Minibinder design against a LuxR-related regulator from Desulfovibrionaceae

An asparagine on one of the target's helices stood out in the starting model, where it hydrogen-bonded with both backbone and side chains of a 90-residue minibinder. The target was a LuxR C-terminal-related transcriptional regulator from Desulfovibrionaceae, possibly just one domain of it. All structures and outcomes here reflect a prediction model's view of the interface, and none came from the lab.

Target: MRVIASELATNISELTLTSRGKEVFELALEGKTISEISKLLCISFSGVLRHREKMLEENACHSMNELIAKYYGLFSSSSETTHCTGN

Starting binder: GPGGLRPMTKEDRKYQRLFRAAVKTLKDPKKLKKMSKKELKRMLKNLKEIFIHLLKYADGDSPKAAKERKKLIKAFKKSFKKIKAAIKAA

Here is the predicted structure of the unmutated complex.
């Protein structure tokens, strides 16, 4: 019933993100590079990297693509393991 | 490498082939209609695992990694939408 359809409903509120972190994350989903995000948000290149580092740390992820998997609820499908501990 | 994606391992190519096969199945309405809800849920589970693997392959800050990430997200969003609709209809 509702459960299956709602699993595609991505819920950004399940992530711990600042307002600026959300903007960085959404542009990364669109395939923007760090340089492009820097220009679009008027933040230095290193500032973008700092926002990424903060969002990864706050969500216990090791890479942007791991965070993206968590955003789509895919990380929880491997919760019987610690799959995000390896390379 | 610099400005690009790392070379695919044998395992990466296996997951790429699995994804292409899943997409082919999702494009065949007659085949989907014949699959049970249980089979479709198993396919969804497999798609999630394939997505996770291919996202790890596309990790990094290079322009090619960013472009590949966008491609993967777009393709998998379409696939997830189709498979979830099929599960609901089954």
């Amino acid at each position: 019933m509702r459960v299956i359809a709602s699993e595609l409903a991505t819920n950004i509120s399940e992530l711990t993100l600042t307002s600026r972190g959300k903007e960085v994350f959404e542009l990364a989903l669109e395939g923007k590079t760090i340089s492009e995000i820097s220009k679009l948000l008027c933040i230095s290149f290193s500032g973008v990297l700092r926002h990424r580092e903060k969002m990864l740390e706050e969500n216990a992820c090791h890479s942007m693509n791991e965070l993206i998997a968590k955003y789509y609820g895919l990380f929880s499908s491997s919760s019987e393991t610690t799959h995000c501990t390896g390379n | 490498g610099p400005g690009g994606l790392r070379p695919m391992t044998k395992e990466d190519r296996k997951y790429q082939r699995l994804f292409r096969a899943a997409v082919k199945t999702l494009k065949d309405p007659k085949k989907l209609k014949k699959m049970s809800k249980k089979e479709l849920k198993r396919m969804l589970k497999n798609l999630k695992e394939i997505f996770i693997h291919l996202l790890k392959y596309a990790d990094g800050d290079s322009p090619k990694a960013a472009k590949e990430r966008k491609k993967l997200i777009k393709a998998f969003k379409k696939s997830f939408k189709k498979i979830k609709a099929a599960i609901k209809a089954a």

The binder met the target through helix 3, helix 4 and the loop between them. Its polar contacts clustered around that asparagine, Asn65, while its hydrophobic side chains lay against the target's Leu29, Ile68, Tyr72 and Leu74. Each step mutated the incumbent, the best binder so far, and was compared with it.

The first step was Ile73→Leu + Lys84→Met, on helix 4. Ile73 had rested against the target's Leu29, Ile68 and Tyr72, while Lys84 had no steady partner. Predicted affinity fell. Leu73 kept only Leu29, Met84 reached the target's Glu7, and the binder shifted, losing contacts with the target's Ala28, Thr33 and Ala69. Leucine's different branching may have fitted the patch less well, though the mutations were not separated.

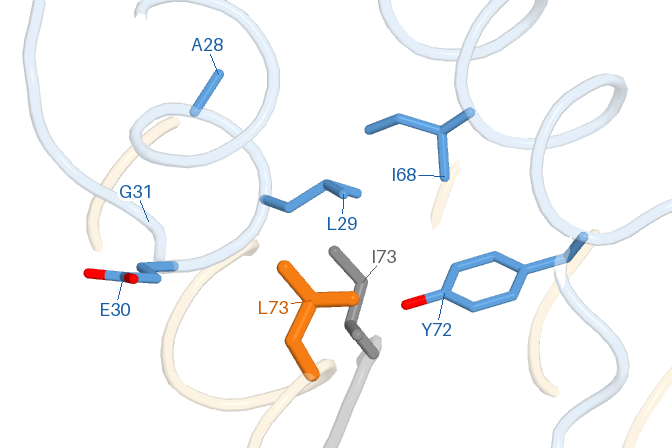
Ile73→Leu near Leu29, Ile68 and Tyr72, with the old side chain gray, the new one orange and target residues blue. Dashes in these pictures mark polar contacts in a single prediction; the text follows the consensus of the predictions, so the two can differ.

Lys56→Tyr + Ala66→His followed. Lys56, on helix 3, had grazed the target's His83, and Ala66, on helix 4, had just reached its Gly31, Lys32 and Thr33. The variant underperformed badly in silico and could not be placed with confidence. Histidine may have been too bulky so near the target's loop, but the tyrosine could also have been responsible.

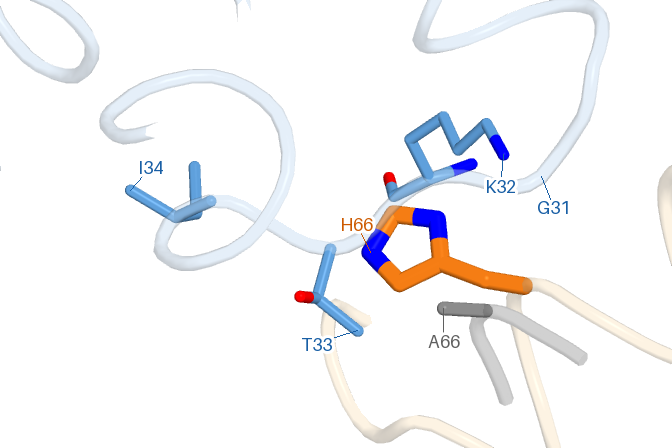
Ala66→His beside the target's Gly31, Lys32 and Thr33.

Glu68→Ala + Lys84→Tyr replaced two helix 4 residues that had no stable hold on the target. Predicted affinity rose, and this became the incumbent. Ala68 made no steady contact either, but Tyr84 lay against the target's Leu8 and Ser76 and hydrogen-bonded to the Ser76 backbone. A ring offering both nonpolar surface and a hydroxyl was the likelier source of the gain, although it was not tested alone.

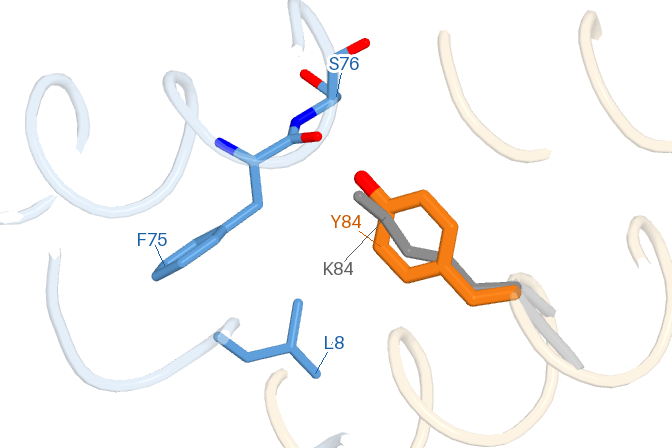
Lys84→Tyr near the target's Leu8, Phe75 and Ser76, with the old binder laid onto the new pose.

Next came Ala58→Gln + Phe80→Leu. The backbone of Ala58 had hydrogen-bonded to the target's Asn65, and Phe80 had leaned on its Leu8. The pair underperformed in silico. The binder moved, and each new residue only brushed the old partner. Losing the backbone bond may have mattered, as may the smaller side chain at 80.

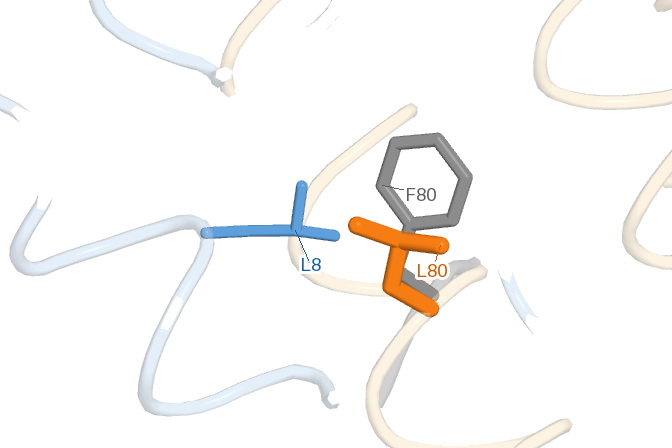
Phe80→Leu beside the target's Leu8, with the old binder laid onto the new pose.

Asp59→Tyr + Asp61→Ser altered the connecting loop. Asp59 had hydrogen-bonded to the target's Ser63 and sat against Asn65; Asp61 had touched its Ile34 and formed a salt bridge with its Arg52. Predicted affinity dropped steeply, and no reliable pose emerged. Removing both carboxylates probably stripped the loop of its polar anchoring.

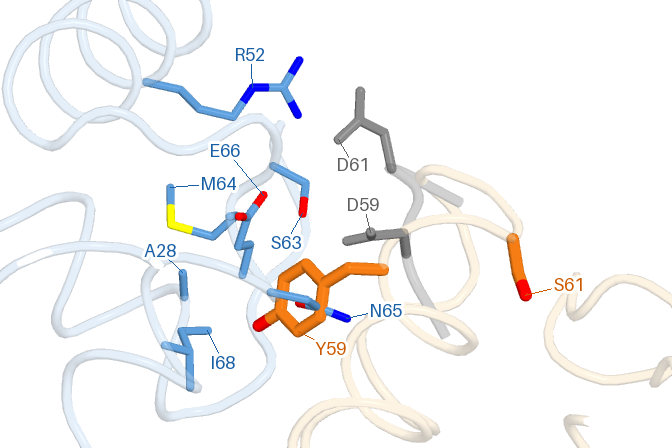
Asp59→Tyr + Asp61→Ser near the target's Arg52, Ser63 and Asn65, with the variant laid onto the earlier pose.

Lys81→Arg exchanged a helix 4 residue that lacked a steady partner. Predicted affinity was about level, and the incumbent stayed. Arginine kept the positive charge and only skimmed the target's Ile4, apparently too little to matter.

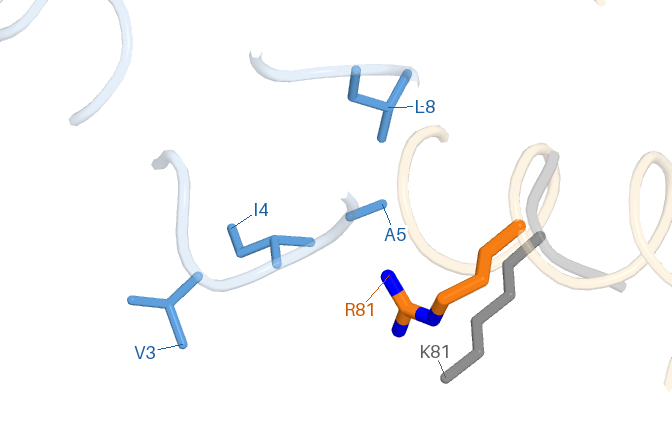
Lys81→Arg near the target's Val3, Ile4, Ala5 and Leu8.

In Asp59→Gln + Pro63→Asp, the residues replaced were the aspartate bonded to the target's Ser63 and a proline that met its Thr33 from the start of helix 4. This variant fell far behind in silico, with no dependable placement. Glutamine is longer than aspartate and uncharged, and losing proline could have loosened the turn into the helix; either might have disturbed the loop.

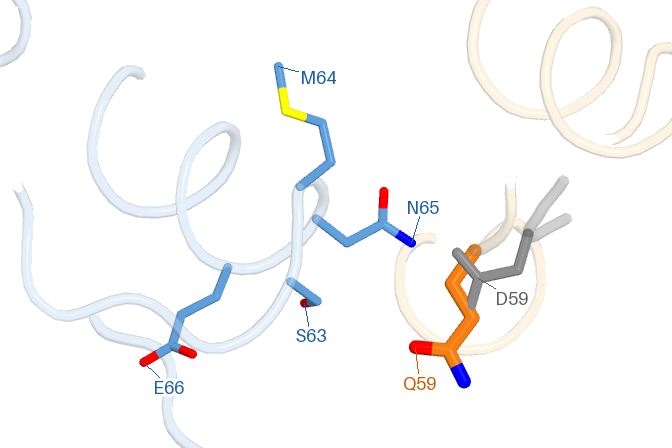
Asp59→Gln beside the target's Ser63, Met64, Asn65 and Glu66.

Phe80→Thr took away the ring that rested on the target's Leu8. The variant performed much like the incumbent in silico and was not kept. Threonine still touched Leu8, and the binder's Phe76 now did too, perhaps compensating. A large side chain thus seemed unnecessary at 80, which cast more suspicion on Ala58→Gln in the earlier pair.

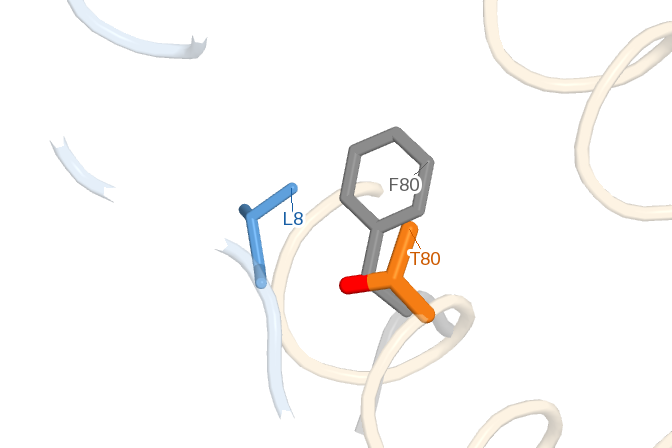
Phe80→Thr beside the target's Leu8, with the old binder laid onto the new pose.

Asp59→Glu + Arg69→Lys preserved both charges. Asp59 had engaged the target's Ser63 and Asn65, while Arg69, on helix 4, had hydrogen-bonded to Asn65 and lain against the target's Ile68. Predicted affinity fell sharply, and the model found no convincing pose. Charge alone was evidently not enough: aspartate's short reach, arginine's broad hydrogen-bonding head, or both probably mattered.

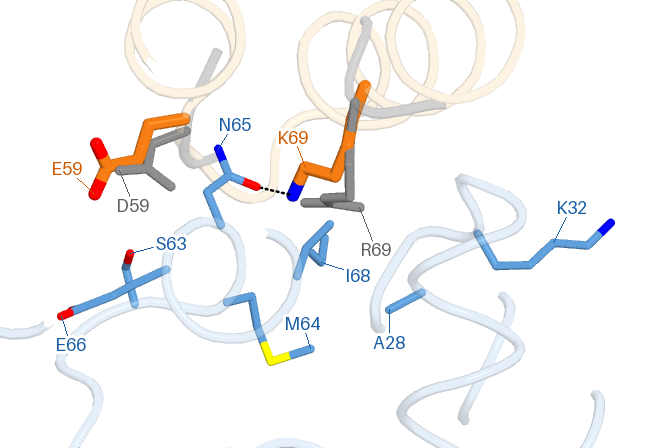
Arg69→Lys + Asp59→Glu near the target's Ala28, Ser63, Asn65 and Ile68.

Lys81→Arg + Ala90→Gln involved two positions without steady target contacts, the second at the binder's C-terminus. The pair outperformed the incumbent in silico and replaced it. Neither new residue settled on the target, although the binder's Ile52 gained a contact with the target's Phe75. Since Arg81 alone had made little difference, Gln90 or the combination presumably helped, but the contacts did not show how.

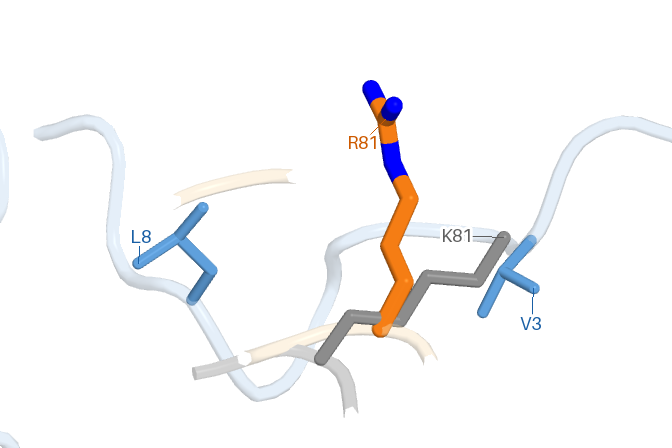
Lys81→Arg near the target's Val3 and Leu8.

Ile73→Lys put a charge where isoleucine had nestled among the target's Leu29, Ile68 and Tyr72. Predicted affinity plunged, and the binder's position became uncertain. This mutation stood alone, so the loss belonged to position 73, most likely because a charged amine is costly to bury among hydrophobic side chains.

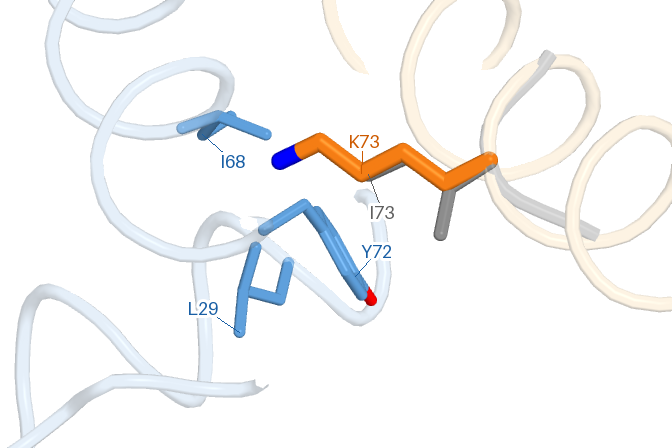
Ile73→Lys near the target's Leu29, Ile68 and Tyr72, with the variant laid onto the earlier pose.

Ile73→Val + Phe80→Trp changed that same isoleucine and the phenylalanine then touching the target's Glu7 and Leu8. Predicted affinity hardly moved, so the incumbent stood. Val73 retained only Tyr72, and Trp80 only Leu8. Valine shares isoleucine's nonpolar, beta-branched shape, which may explain why it was tolerated, unless tryptophan offset a loss.

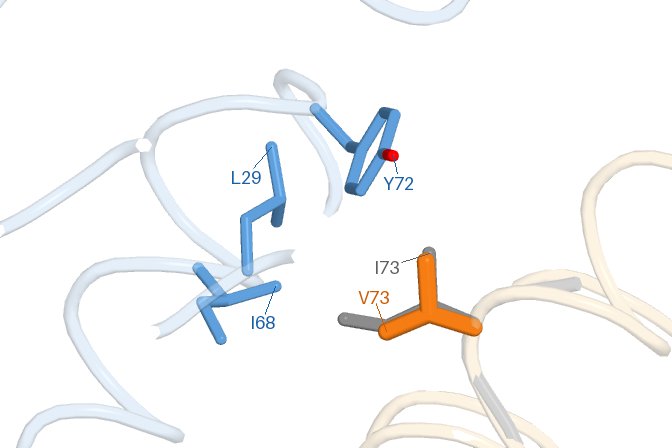
Ile73→Val beside the target's Leu29, Ile68 and Tyr72.

Lys56→Ile replaced a helix 3 lysine that had no lasting target contact in the incumbent. Predicted affinity rose, and the mutation was carried forward. Ile56 packed against the target's Glu66 and the pose shifted: the binder's Tyr84 gained the target's Ala5 and Ser6, while its Lys77 eased off Tyr72. A compact hydrophobic side chain may have suited the carbon stem of Glu66 better than flexible lysine, or the reseating itself may have helped.

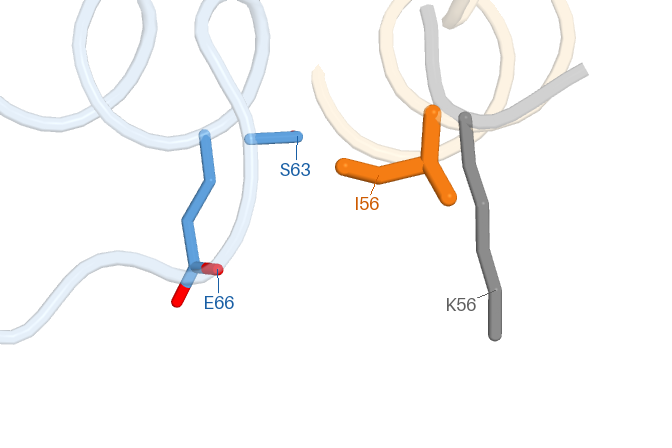
Lys56→Ile near the target's Ser63 and Glu66.

Lys70→Gln + Tyr84→Val came next, both on helix 4. Lys70 had lain against the target's Glu30 and Gly31, and Tyr84 along its Ala5, Ser6 and Glu7. The result underperformed in silico. Gln70 stayed on Glu30 and hydrogen-bonded to its backbone, but Val84 scarcely reached Ser6. The binder's Phe76 and Phe80 picked up the target's Leu8 and Glu7, respectively. Valine was probably too short to cover this stretch, though losing a positive charge near Glu30 could have contributed.

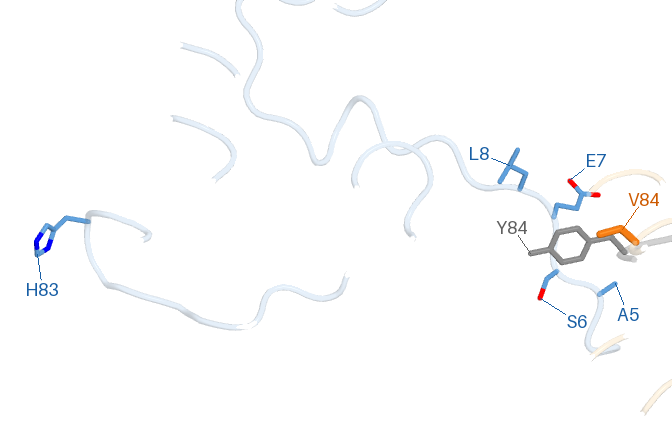
Tyr84→Val beside the target's Ala5, Ser6, Glu7 and Leu8.

Asp61→Leu + Ile73→Val changed the aspartate paired with the target's Arg52 and the isoleucine on its Leu29, Ile68 and Tyr72. There was a large fall in predicted affinity, and no trustworthy pose. Val73 had been tolerated in another combination, so the lost salt bridge was the stronger suspect: leucine offers nothing to an arginine's charge.

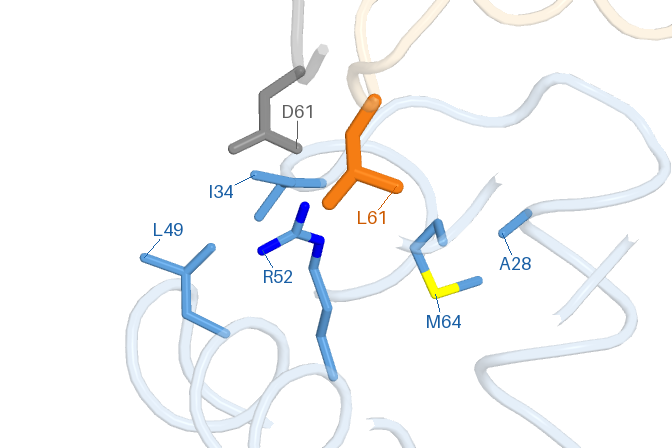
Asp61→Leu near the target's Ile34 and Arg52.

Pro63→Ala + Arg69→Ala trimmed two helix 4 residues. Pro63 had touched the target's Thr33; Arg69 had hydrogen-bonded to the backbone of its Ala28 and Lys32 while lying against Asn65 and Ile68. In silico the variant underperformed by a wide margin, leaving its placement unresolved. Alanine cannot replace the arginine's hydrogen bonds, a plausible cause, though the proline's share remained unknown.

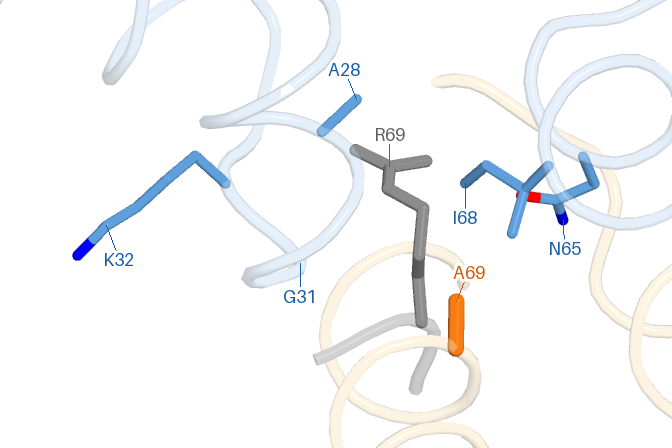
Arg69→Ala near the target's Ala28, Lys32, Asn65 and Ile68.

Asp59→Tyr + Lys77→Arg replaced the aspartate bonded to the target's Ser63 and Asn65 backbone, and a lysine only fleetingly near its Tyr72. Predicted affinity fell heavily, with no credible pose. The mild exchange at 77 seemed a less likely cause than a bulky ring in place of a small hydrogen-bond acceptor.

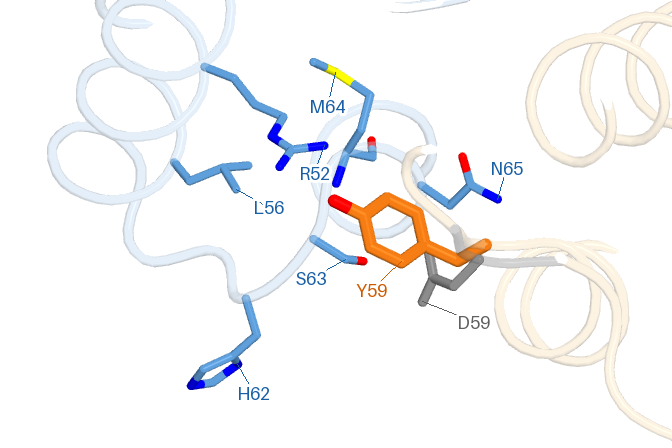
Asp59→Tyr near the target's Ser63, Met64 and Asn65, with the variant laid onto the earlier pose.

The best design overall carried Lys56→Ile + Glu68→Ala + Lys81→Arg + Lys84→Tyr + Ala90→Gln. It far outperformed the starting binder in silico, and its interface was predicted with confidence, with Arg81 now resting on the target's Glu7.

Final binder: GPGGLRPMTKEDRKYQRLFRAAVKTLKDPKKLKKMSKKELKRMLKNLKEIFIHLLIYADGDSPKAAKARKKLIKAFKKSFRKIYAAIKAQ

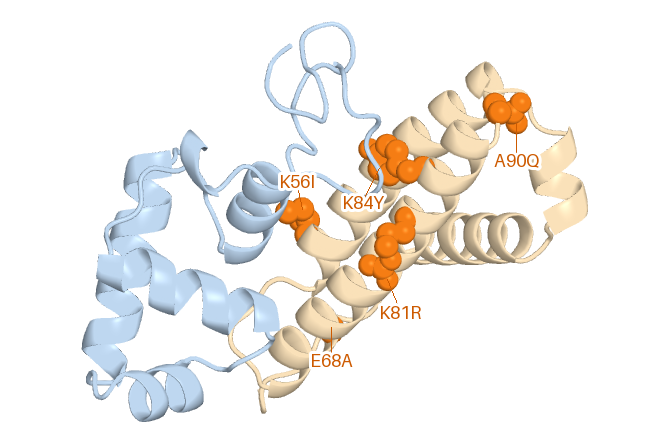
The whole final complex, with the target pale blue, the binder pale orange and side chains that differ from the start as orange spheres.

For this target, the predictions favored keeping the binder's polar core: Asp59 at the target's Ser63 and Asn65, Asp61 at its Arg52, and Arg69 at the backbone of its Ala28 and Lys32. Every variant that altered one of these did far worse, even with charges preserved, although each carried a second mutation. Binder position 73 called for a nonpolar, beta-branched side chain against the target's Leu29, Ile68 and Tyr72. The binder's Lys48, Phe51, Ile52 and Leu55 also lined the interface but went untested.

The modelled gains came at the edges, from isoleucine at binder position 56 against the target's Glu66 and probably tyrosine at 84 along its N-terminal stretch, while position 80 accepted small and large residues. The predictions argued most clearly against a lysine at 73 and, less firmly, against enlarging Ala58 or Ala66, replacing Pro63, or shortening Tyr84.